The problem at this site is one of mixed chemistry. Exposed aromatic rings offer greasy surface that a binder can cover, but lysines and arginines lie among them, and polar side chains and open backbone groups need partners of their own. Each position on the binder therefore poses a choice between burying carbon, pairing charge and satisfying hydrogen bonds.

The target is a retrotransposon gag domain-containing protein from Mytilus, and the binder is a minibinder of three helices. Every structure and every effect described here is computed by a structure prediction model; nothing has been measured.

Target sequence: MDPTKILTKFKGDFTENPSRWWKLFENFVSLYYDESKFCNAFPLFLEENAQIWYNRLSEDVTKCRNNLKCEFLKKYEFSSGQNFQTSTELINISQREEESVSEYINRLHVLSENHNYGEQFTLWKLRNECKPELMRQMAFGKWPETVAEAENRLRSVEATSKCLREEDQKRI
Starting binder, the first template: SLLERVRRVYRELGDKYDDELKPAMEVAMYVEQLERKLAAGAPDPEEIRREIANLTRKTNSFLDDLQ

### Mutant 1: Asp65Leu

Asp65 sits near the end of the binder's third helix, where it packs on the target's Trp124 and Arg127 and forms a salt bridge with Arg127. The mutation replaces this charge with a branched hydrocarbon. The Asp65Leu mutant is predicted to bind the target about as well as the template, which stays in place. Leu65 keeps only the Trp124 contact. Plausibly, greasy contact with the ring offsets the lost charge pairing.

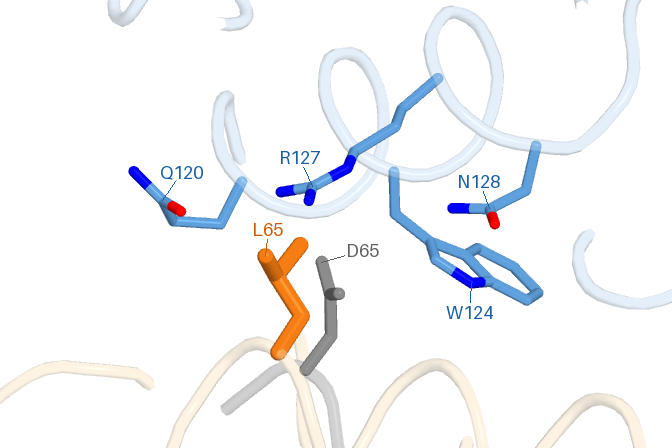
Close-up of Asp65Leu, old side chain in gray and new one in orange, with the target's Gln120, Trp124, Arg127 and Asn128 in blue. Throughout, dashed lines are the polar contacts of just the one model drawn; the description keeps to bonds found in a majority of the models.

### Mutant 2: Glu20Tyr with Lys58Arg

Two mutations arrive together. On helix 2, the side chain of Glu20 hydrogen-bonds to the backbone of the target's Gly118. On helix 3, Lys58 packs on Ile91 and forms a salt bridge with Glu129. The complex with both mutations is predicted to be looser than with the template, which is kept. Neither new side chain settles into a reliable position, so the model offers no clear replacement for the lost contacts. The two effects can't be separated here.

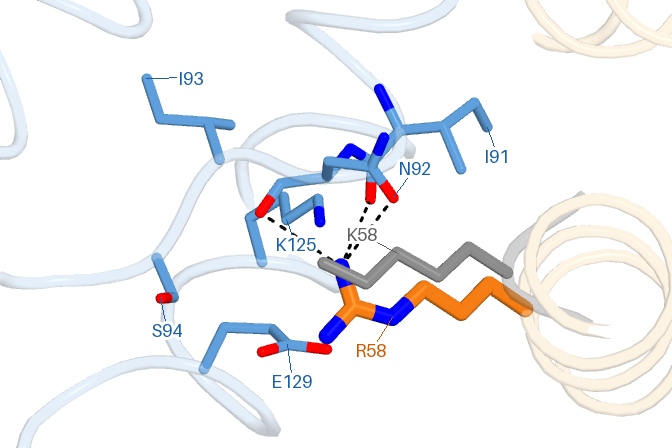
Close-up of Lys58Arg, with the target's Ile91, Asn92, Ile93, Ser94, Lys125 and Glu129.

### Mutant 3: Asn54Asp

Asn54, on helix 3, hydrogen-bonds to the target's Asn92. Aspartate has nearly the same shape but carries a negative charge. Introducing Asn54Asp is predicted to leave binding intact, and the template doesn't change. Asp54 holds no lasting contact with the target, while the binder's Glu20 shifts its hydrogen bond from the backbone of Gly118 to that of Gln120. The single Asn54 hydrogen bond probably contributes little by itself.

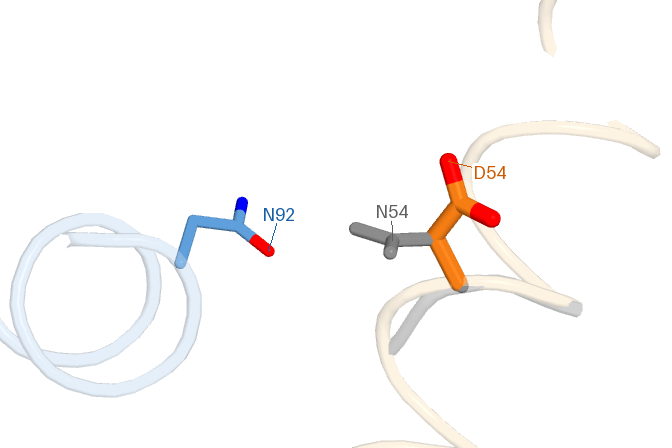
Close-up of Asn54Asp, with the target's Asn92.

### Mutant 4: Asp65Phe

Position 65 is mutated again, still from the aspartate that packs on Trp124 and Arg127 and pairs with Arg127. This time the replacement is an aromatic ring. The interaction between the target and the Asp65Phe mutant is predicted to benefit, and this design becomes the template. Phe65 packs on Gln120, Leu123, Trp124 and Arg127. A likely reason is size: the ring covers more of the target than either aspartate or the leucine of mutant 1.

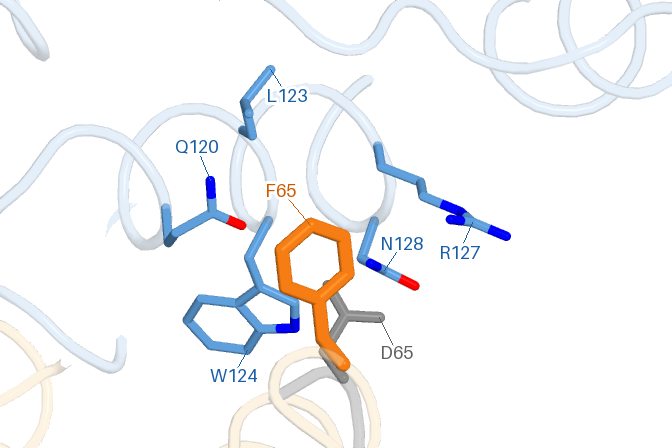
Close-up of Asp65Phe, with the target's Gln120, Leu123, Trp124, Arg127 and Asn128.

### Mutant 5: Tyr17Thr with Ser61Val

Tyr17, in the loop before helix 2, packs on the target's Gln120. Ser61, on helix 3, packs on Trp124 and hydrogen-bonds to it. Both become smaller or less polar: threonine at 17, valine at 61. Should the binder carry this pair, its affinity is predicted to fall steeply, so the template stays. Thr17 finds no stable partner, and Val61 packs on Asn128 instead of Trp124. The binder's Asp19 also loses its contacts with Asn116 and Tyr117. Losing the tyrosine ring and the serine hydroxyl may both matter, but the pair doesn't show which dominates.

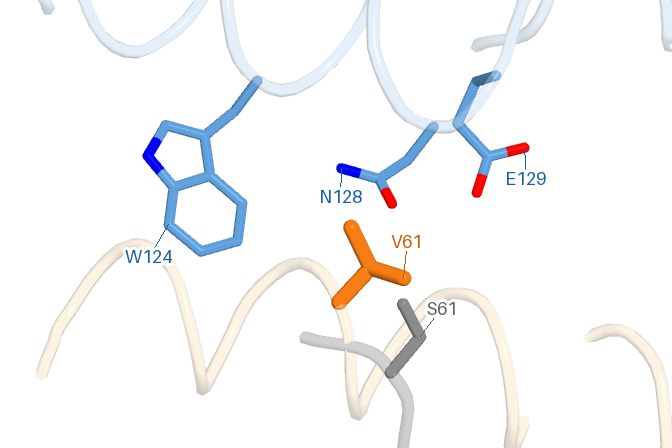
Close-up of Ser61Val, with the target's Trp124, Asn128 and Glu129.

### Mutant 6: Asp19Tyr

Asp19 lies at the start of helix 2. It packs on the target's Asn116 and Tyr117 and hydrogen-bonds to Asn116. The mutation trades a small acid for a large aromatic. Predicted annotation for Asp19Tyr: affinity-neutral. The template is unchanged. Tyr19 still packs on both residues but drops the hydrogen bond, so the larger ring probably does no more than make up for the lost polar contact.

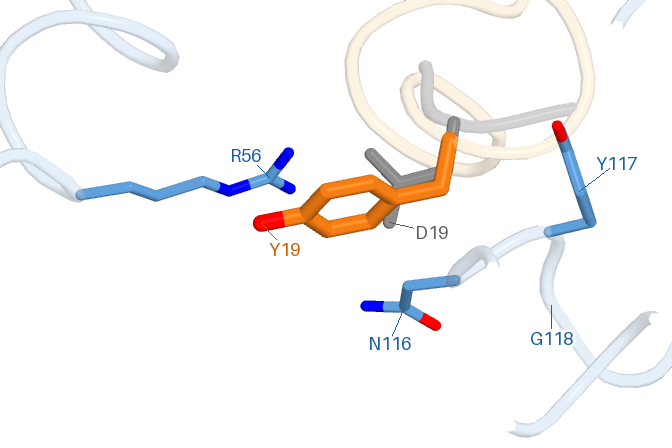
Close-up of Asp19Tyr, with the target's Arg56, Asn116, Tyr117 and Gly118.

### Mutant 7: Tyr30Arg

Tyr30, midway along helix 2, packs on the target's Phe84 and Thr88. Arginine swaps the ring for a long, positively charged chain. The Tyr30Arg mutant is expected to bind about as well as the template, which remains. Arg30 packs on the same two residues. The carbon part of its chain can probably stand in for the ring.

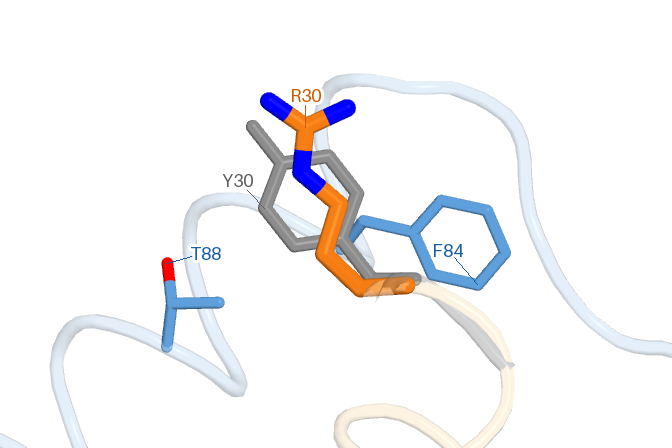
Close-up of Tyr30Arg, with the target's Phe84 and Thr88.

### Mutant 8: Lys58His

Lys58 returns, now mutated alone. In this template it packs on the target's Ile91, hydrogen-bonds to the backbone of Asn92 and forms a salt bridge with Glu129, although the like-charged Lys125 is close by. The complex bearing Lys58His is predicted to be looser than the template's, so lysine stays. His58 packs on Ile91 and hydrogen-bonds to its backbone, but the salt bridge is gone. Histidine is shorter and mostly uncharged at neutral pH, which suits Glu129 poorly.

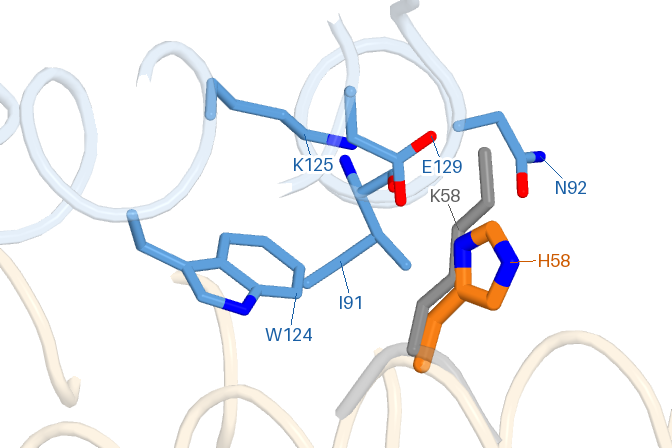
Close-up of Lys58His, with the target's Ile91, Asn92, Trp124, Lys125 and Glu129.

### Mutant 9: Ser61Asp

Ser61 is also mutated alone, from a side chain that packs on and hydrogen-bonds to the target's Trp124. Aspartate is slightly larger and negatively charged. Introducing Ser61Asp is predicted to leave binding as it was, and the template stands. Asp61 makes only a marginal contact with Trp124. Loss of the serine's contacts therefore seems too small, by itself, to account for the steep fall of mutant 5.

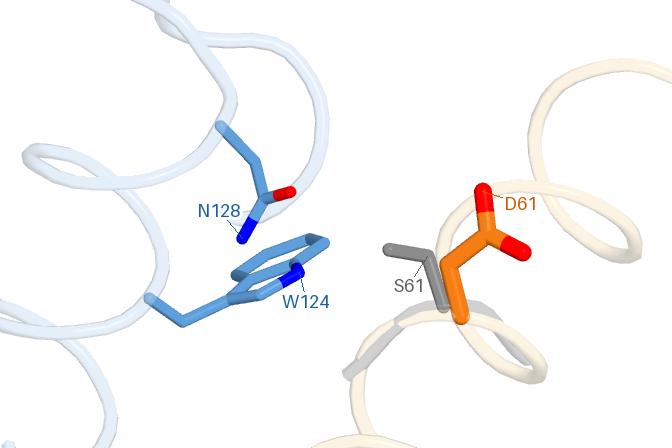
Close-up of Ser61Asp, with the target's Trp124 and Asn128.

### Mutant 10: Phe62Leu

Phe62, on helix 3, packs on the target's Phe121 and Trp124. Leucine keeps the side chain greasy but removes the ring. The interaction between the target and the Phe62Leu mutant is predicted to benefit, and leucine enters the template. Leu62 packs on the same two residues, while the binder's Pro23 gains contact with Phe121 and its Asp18 loses a salt bridge with Arg56. These contacts don't clearly explain the gain; a better fit for the smaller side chain is one possibility.

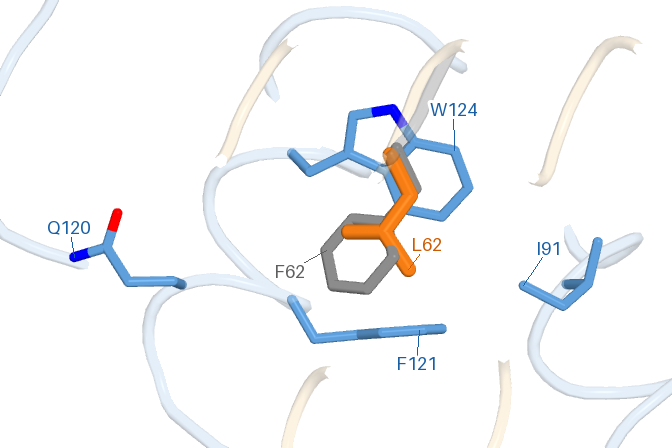
Close-up of Phe62Leu, with the target's Ile91, Gln120, Phe121 and Trp124.

### Mutant 11: Asp18Tyr with Pro23Leu

Both mutations fall in the first turns of helix 2. Asp18 forms a salt bridge with the target's Lys75, and Pro23 packs on Ser87, Leu90 and Phe121. With tyrosine at 18 and leucine at 23, the binder's affinity is predicted to rise, and the double mutant becomes the template. Tyr18 packs on Phe14, Lys75 and Tyr76; Leu23 packs on Ser87, Leu90, Ile91 and Tyr117. The binder's Tyr10 also gains hydrogen bonds to Asn49 and to the backbone of Gly12. Wider nonpolar contact probably helps, though the pair leaves each share unknown.

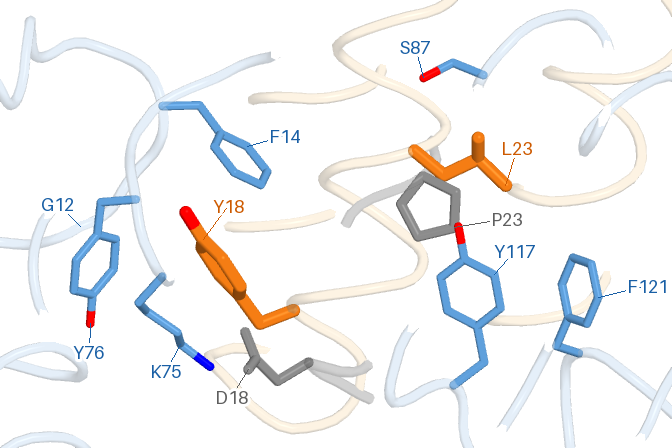
Close-up of Pro23Leu and Asp18Tyr, with the target's Gly12, Phe14, Lys75, Tyr76, Ser87, Tyr117 and Phe121.

### Mutant 12: Tyr30Arg

The mutation of mutant 7 is repeated in the new template, where Tyr30 still packs on the target's Phe84 and Thr88. Predicted annotation for Tyr30Arg: affinity-neutral once more, with no change of template. Arg30 keeps both contacts and adds packing and a hydrogen bond to Asn83, while the binder's Val6 loses its contact with Phe14. The added and lost contacts may roughly cancel.

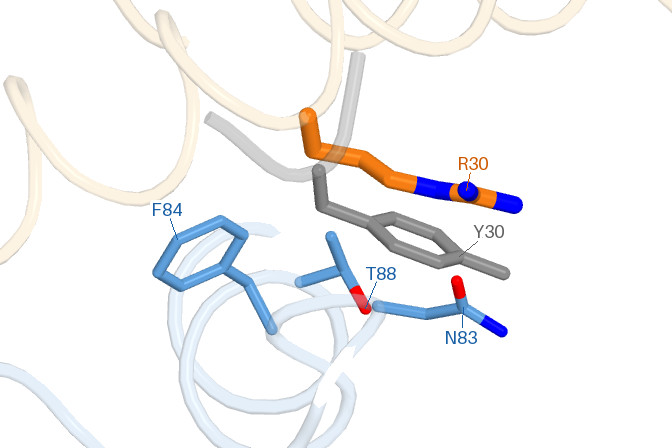
Close-up of Tyr30Arg, with the target's Asn83, Phe84 and Thr88.

### Mutant 13: Tyr10His with Leu55Phe

Tyr10, on helix 1, packs on the target's Gly12, Asp13, Phe14 and Asn49, and hydrogen-bonds to Asn49 and the backbone of Gly12. Leu55, on helix 3, packs on Thr88. The double mutant is predicted to bind about as well as the template, which is retained. His10 keeps the Gly12 hydrogen bond and the packing on Asp13 and Phe14 but loses Asn49; Phe55 adds Ile91 and Asn92. Gains at one site may cover losses at the other.

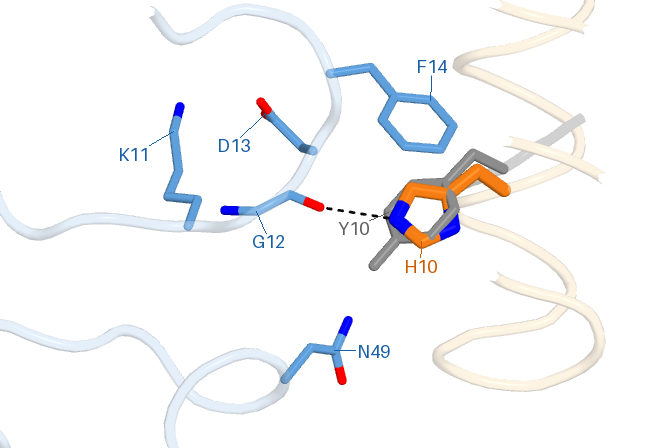
Close-up of Tyr10His, with the target's Lys11, Gly12, Asp13, Phe14 and Asn49.

### Mutant 14: Tyr10Met

Tyr10 is now mutated alone, putting its packing and both hydrogen bonds at stake. Methionine is flexible and greasy, with no hydroxyl. The complex bearing Tyr10Met is predicted to be no different in strength from the template's, so tyrosine stays. Met10 packs only on the target's Phe14. Its nonpolar chain suits that ring, but the contacts don't explain why losing so many others costs so little.

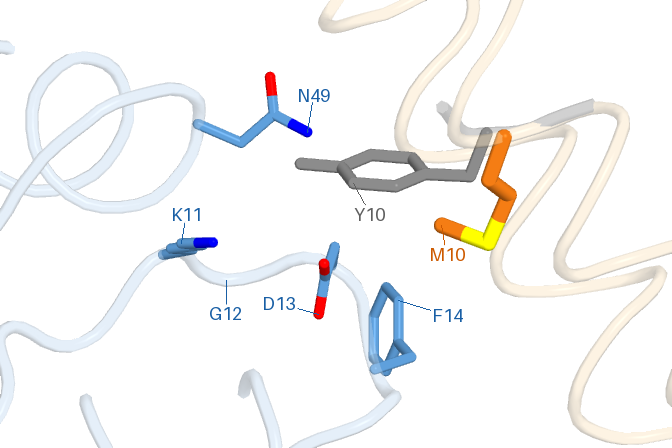
Close-up of Tyr10Met, with the target's Lys11, Gly12, Asp13, Phe14 and Asn49.

### Mutant 15: Asp15Gln with Tyr30Phe

Asp15, in the loop after helix 1, packs on the target's Asn49 and forms a salt bridge with Arg56. Tyr30 packs on Phe84 and Thr88. Introducing glutamine at 15 and phenylalanine at 30 is predicted to leave binding intact, and the template is kept. Gln15 packs on Asn49 and Ile52 without the salt bridge, and Phe30 retains both of its contacts. Phe30 keeps the aromatic ring, so little probably changes there.

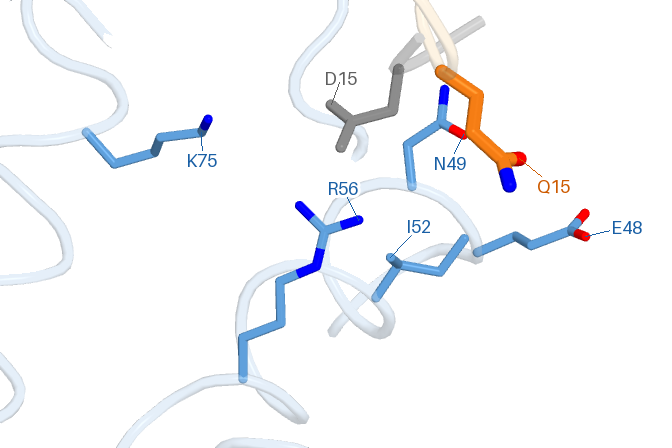
Close-up of Asp15Gln, with the target's Glu48, Asn49, Ile52, Arg56 and Lys75.

### Mutant 16: Tyr30Leu

Tyr30 is mutated once more, this time to a side chain with neither ring nor charge. The contacts at stake are again the target's Phe84 and Thr88. The interaction with the Tyr30Leu mutant is predicted to be unaffected, and the template holds. Leu30 packs on Phe84 alone, and the binder's Leu55 also lets go of Thr88. Contact with Phe84, common to every variant tried here, may be enough.

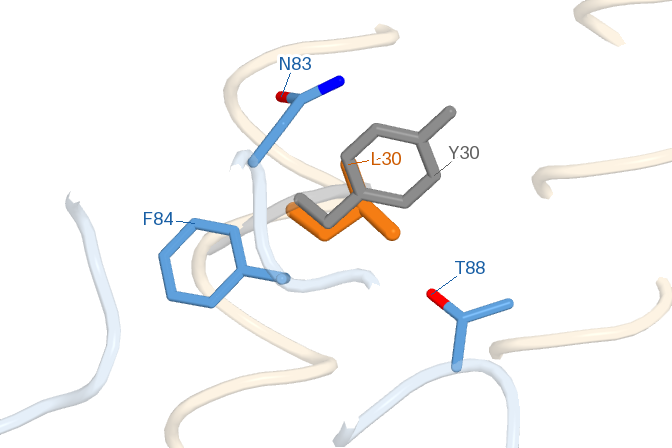
Close-up of Tyr30Leu, with the target's Asn83, Phe84 and Thr88.

### Mutant 17: Gln33Asn

Gln33, further along helix 2, packs on the target's Phe84. Asparagine has the same amide on a shorter chain. Should the binder carry Gln33Asn, its affinity is predicted to hold steady, and glutamine remains in the template. Asn33 hardly reaches Phe84, as its length would suggest, so this contact is probably a minor one.

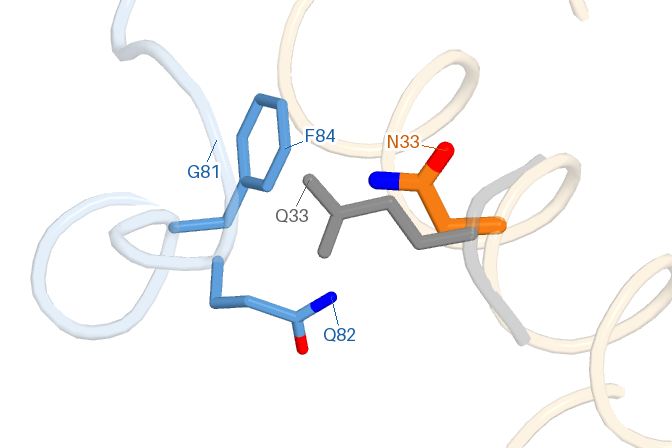
Close-up of Gln33Asn, with the target's Gly81, Gln82 and Phe84.

### Mutant 18: Phe65Trp

Phe65 packs on the target's Gln120, Leu123, Trp124 and Arg127. Tryptophan is larger and can also hydrogen-bond through its ring. Predicted annotation for Phe65Trp: affinity-neutral, so phenylalanine stays. Trp65 hydrogen-bonds to Gln120 and packs on Leu123, Trp124, Arg127 and Trp143. Elsewhere, the binder's Lys58 loses its hydrogen bond to Asn92, which may offset the extra reach.

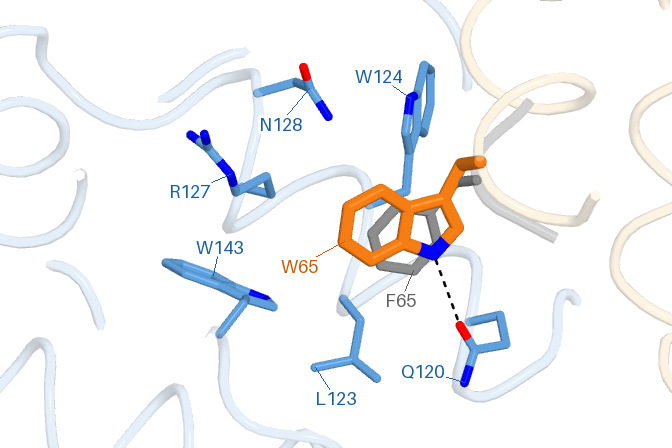
Close-up of Phe65Trp, with the target's Gln120, Leu123, Trp124, Arg127, Asn128 and Trp143.

### What this target wants from a binder

The best design overall is the template set by mutant 11, carrying Asp18Tyr, Pro23Leu, Phe62Leu and Asp65Phe. It is predicted to bind far better than the starting binder.

Final binder: SLLERVRRVYRELGDKYYDELKLAMEVAMYVEQLERKLAAGAPDPEEIRREIANLTRKTNSLLDFLQ

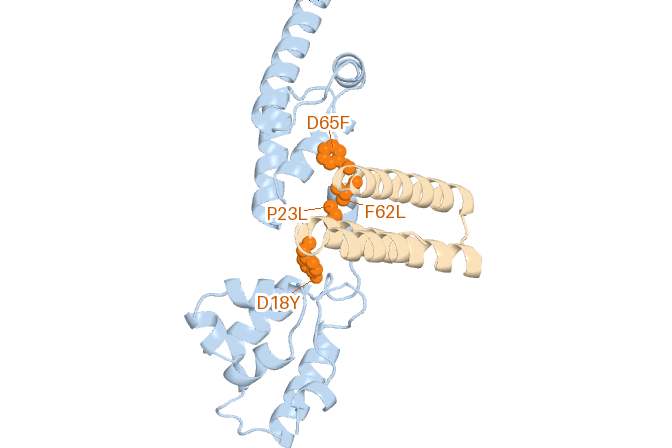
The whole final complex, target in pale blue and binder in pale orange, with the side chains that differ from the start as orange spheres.

The predictions favor a flat aromatic at position 65, over the target's Trp124 and Arg127: phenylalanine and tryptophan score alike, while leucine does no better than aspartate. At 62 they favor leucine over phenylalanine, so a bigger ring isn't always better. At the start of helix 2 they favor tyrosine at 18 with leucine at 23, a pair tested only together.

Position 58 calls for lysine, which can pair with Glu129 while packing on Ile91. Histidine is predicted to weaken binding; arginine was tried only alongside Glu20Tyr, so its own effect is open. Replacing Tyr17 and Ser61 together with threonine and valine is best avoided, though Ser61 alone tolerates aspartate.

Other positions look forgiving. Position 30 accepts arginine or leucine, and position 10 accepts methionine, with little predicted change. Single replacements at 19, 33 and 54 are also neutral, even where a contact disappears. A contact in the model is thus a reason to test a residue, not proof that it matters. Lys22, Met25, Glu26 and Val27 also make contacts in the final model, but they were never varied, so their importance remains untested.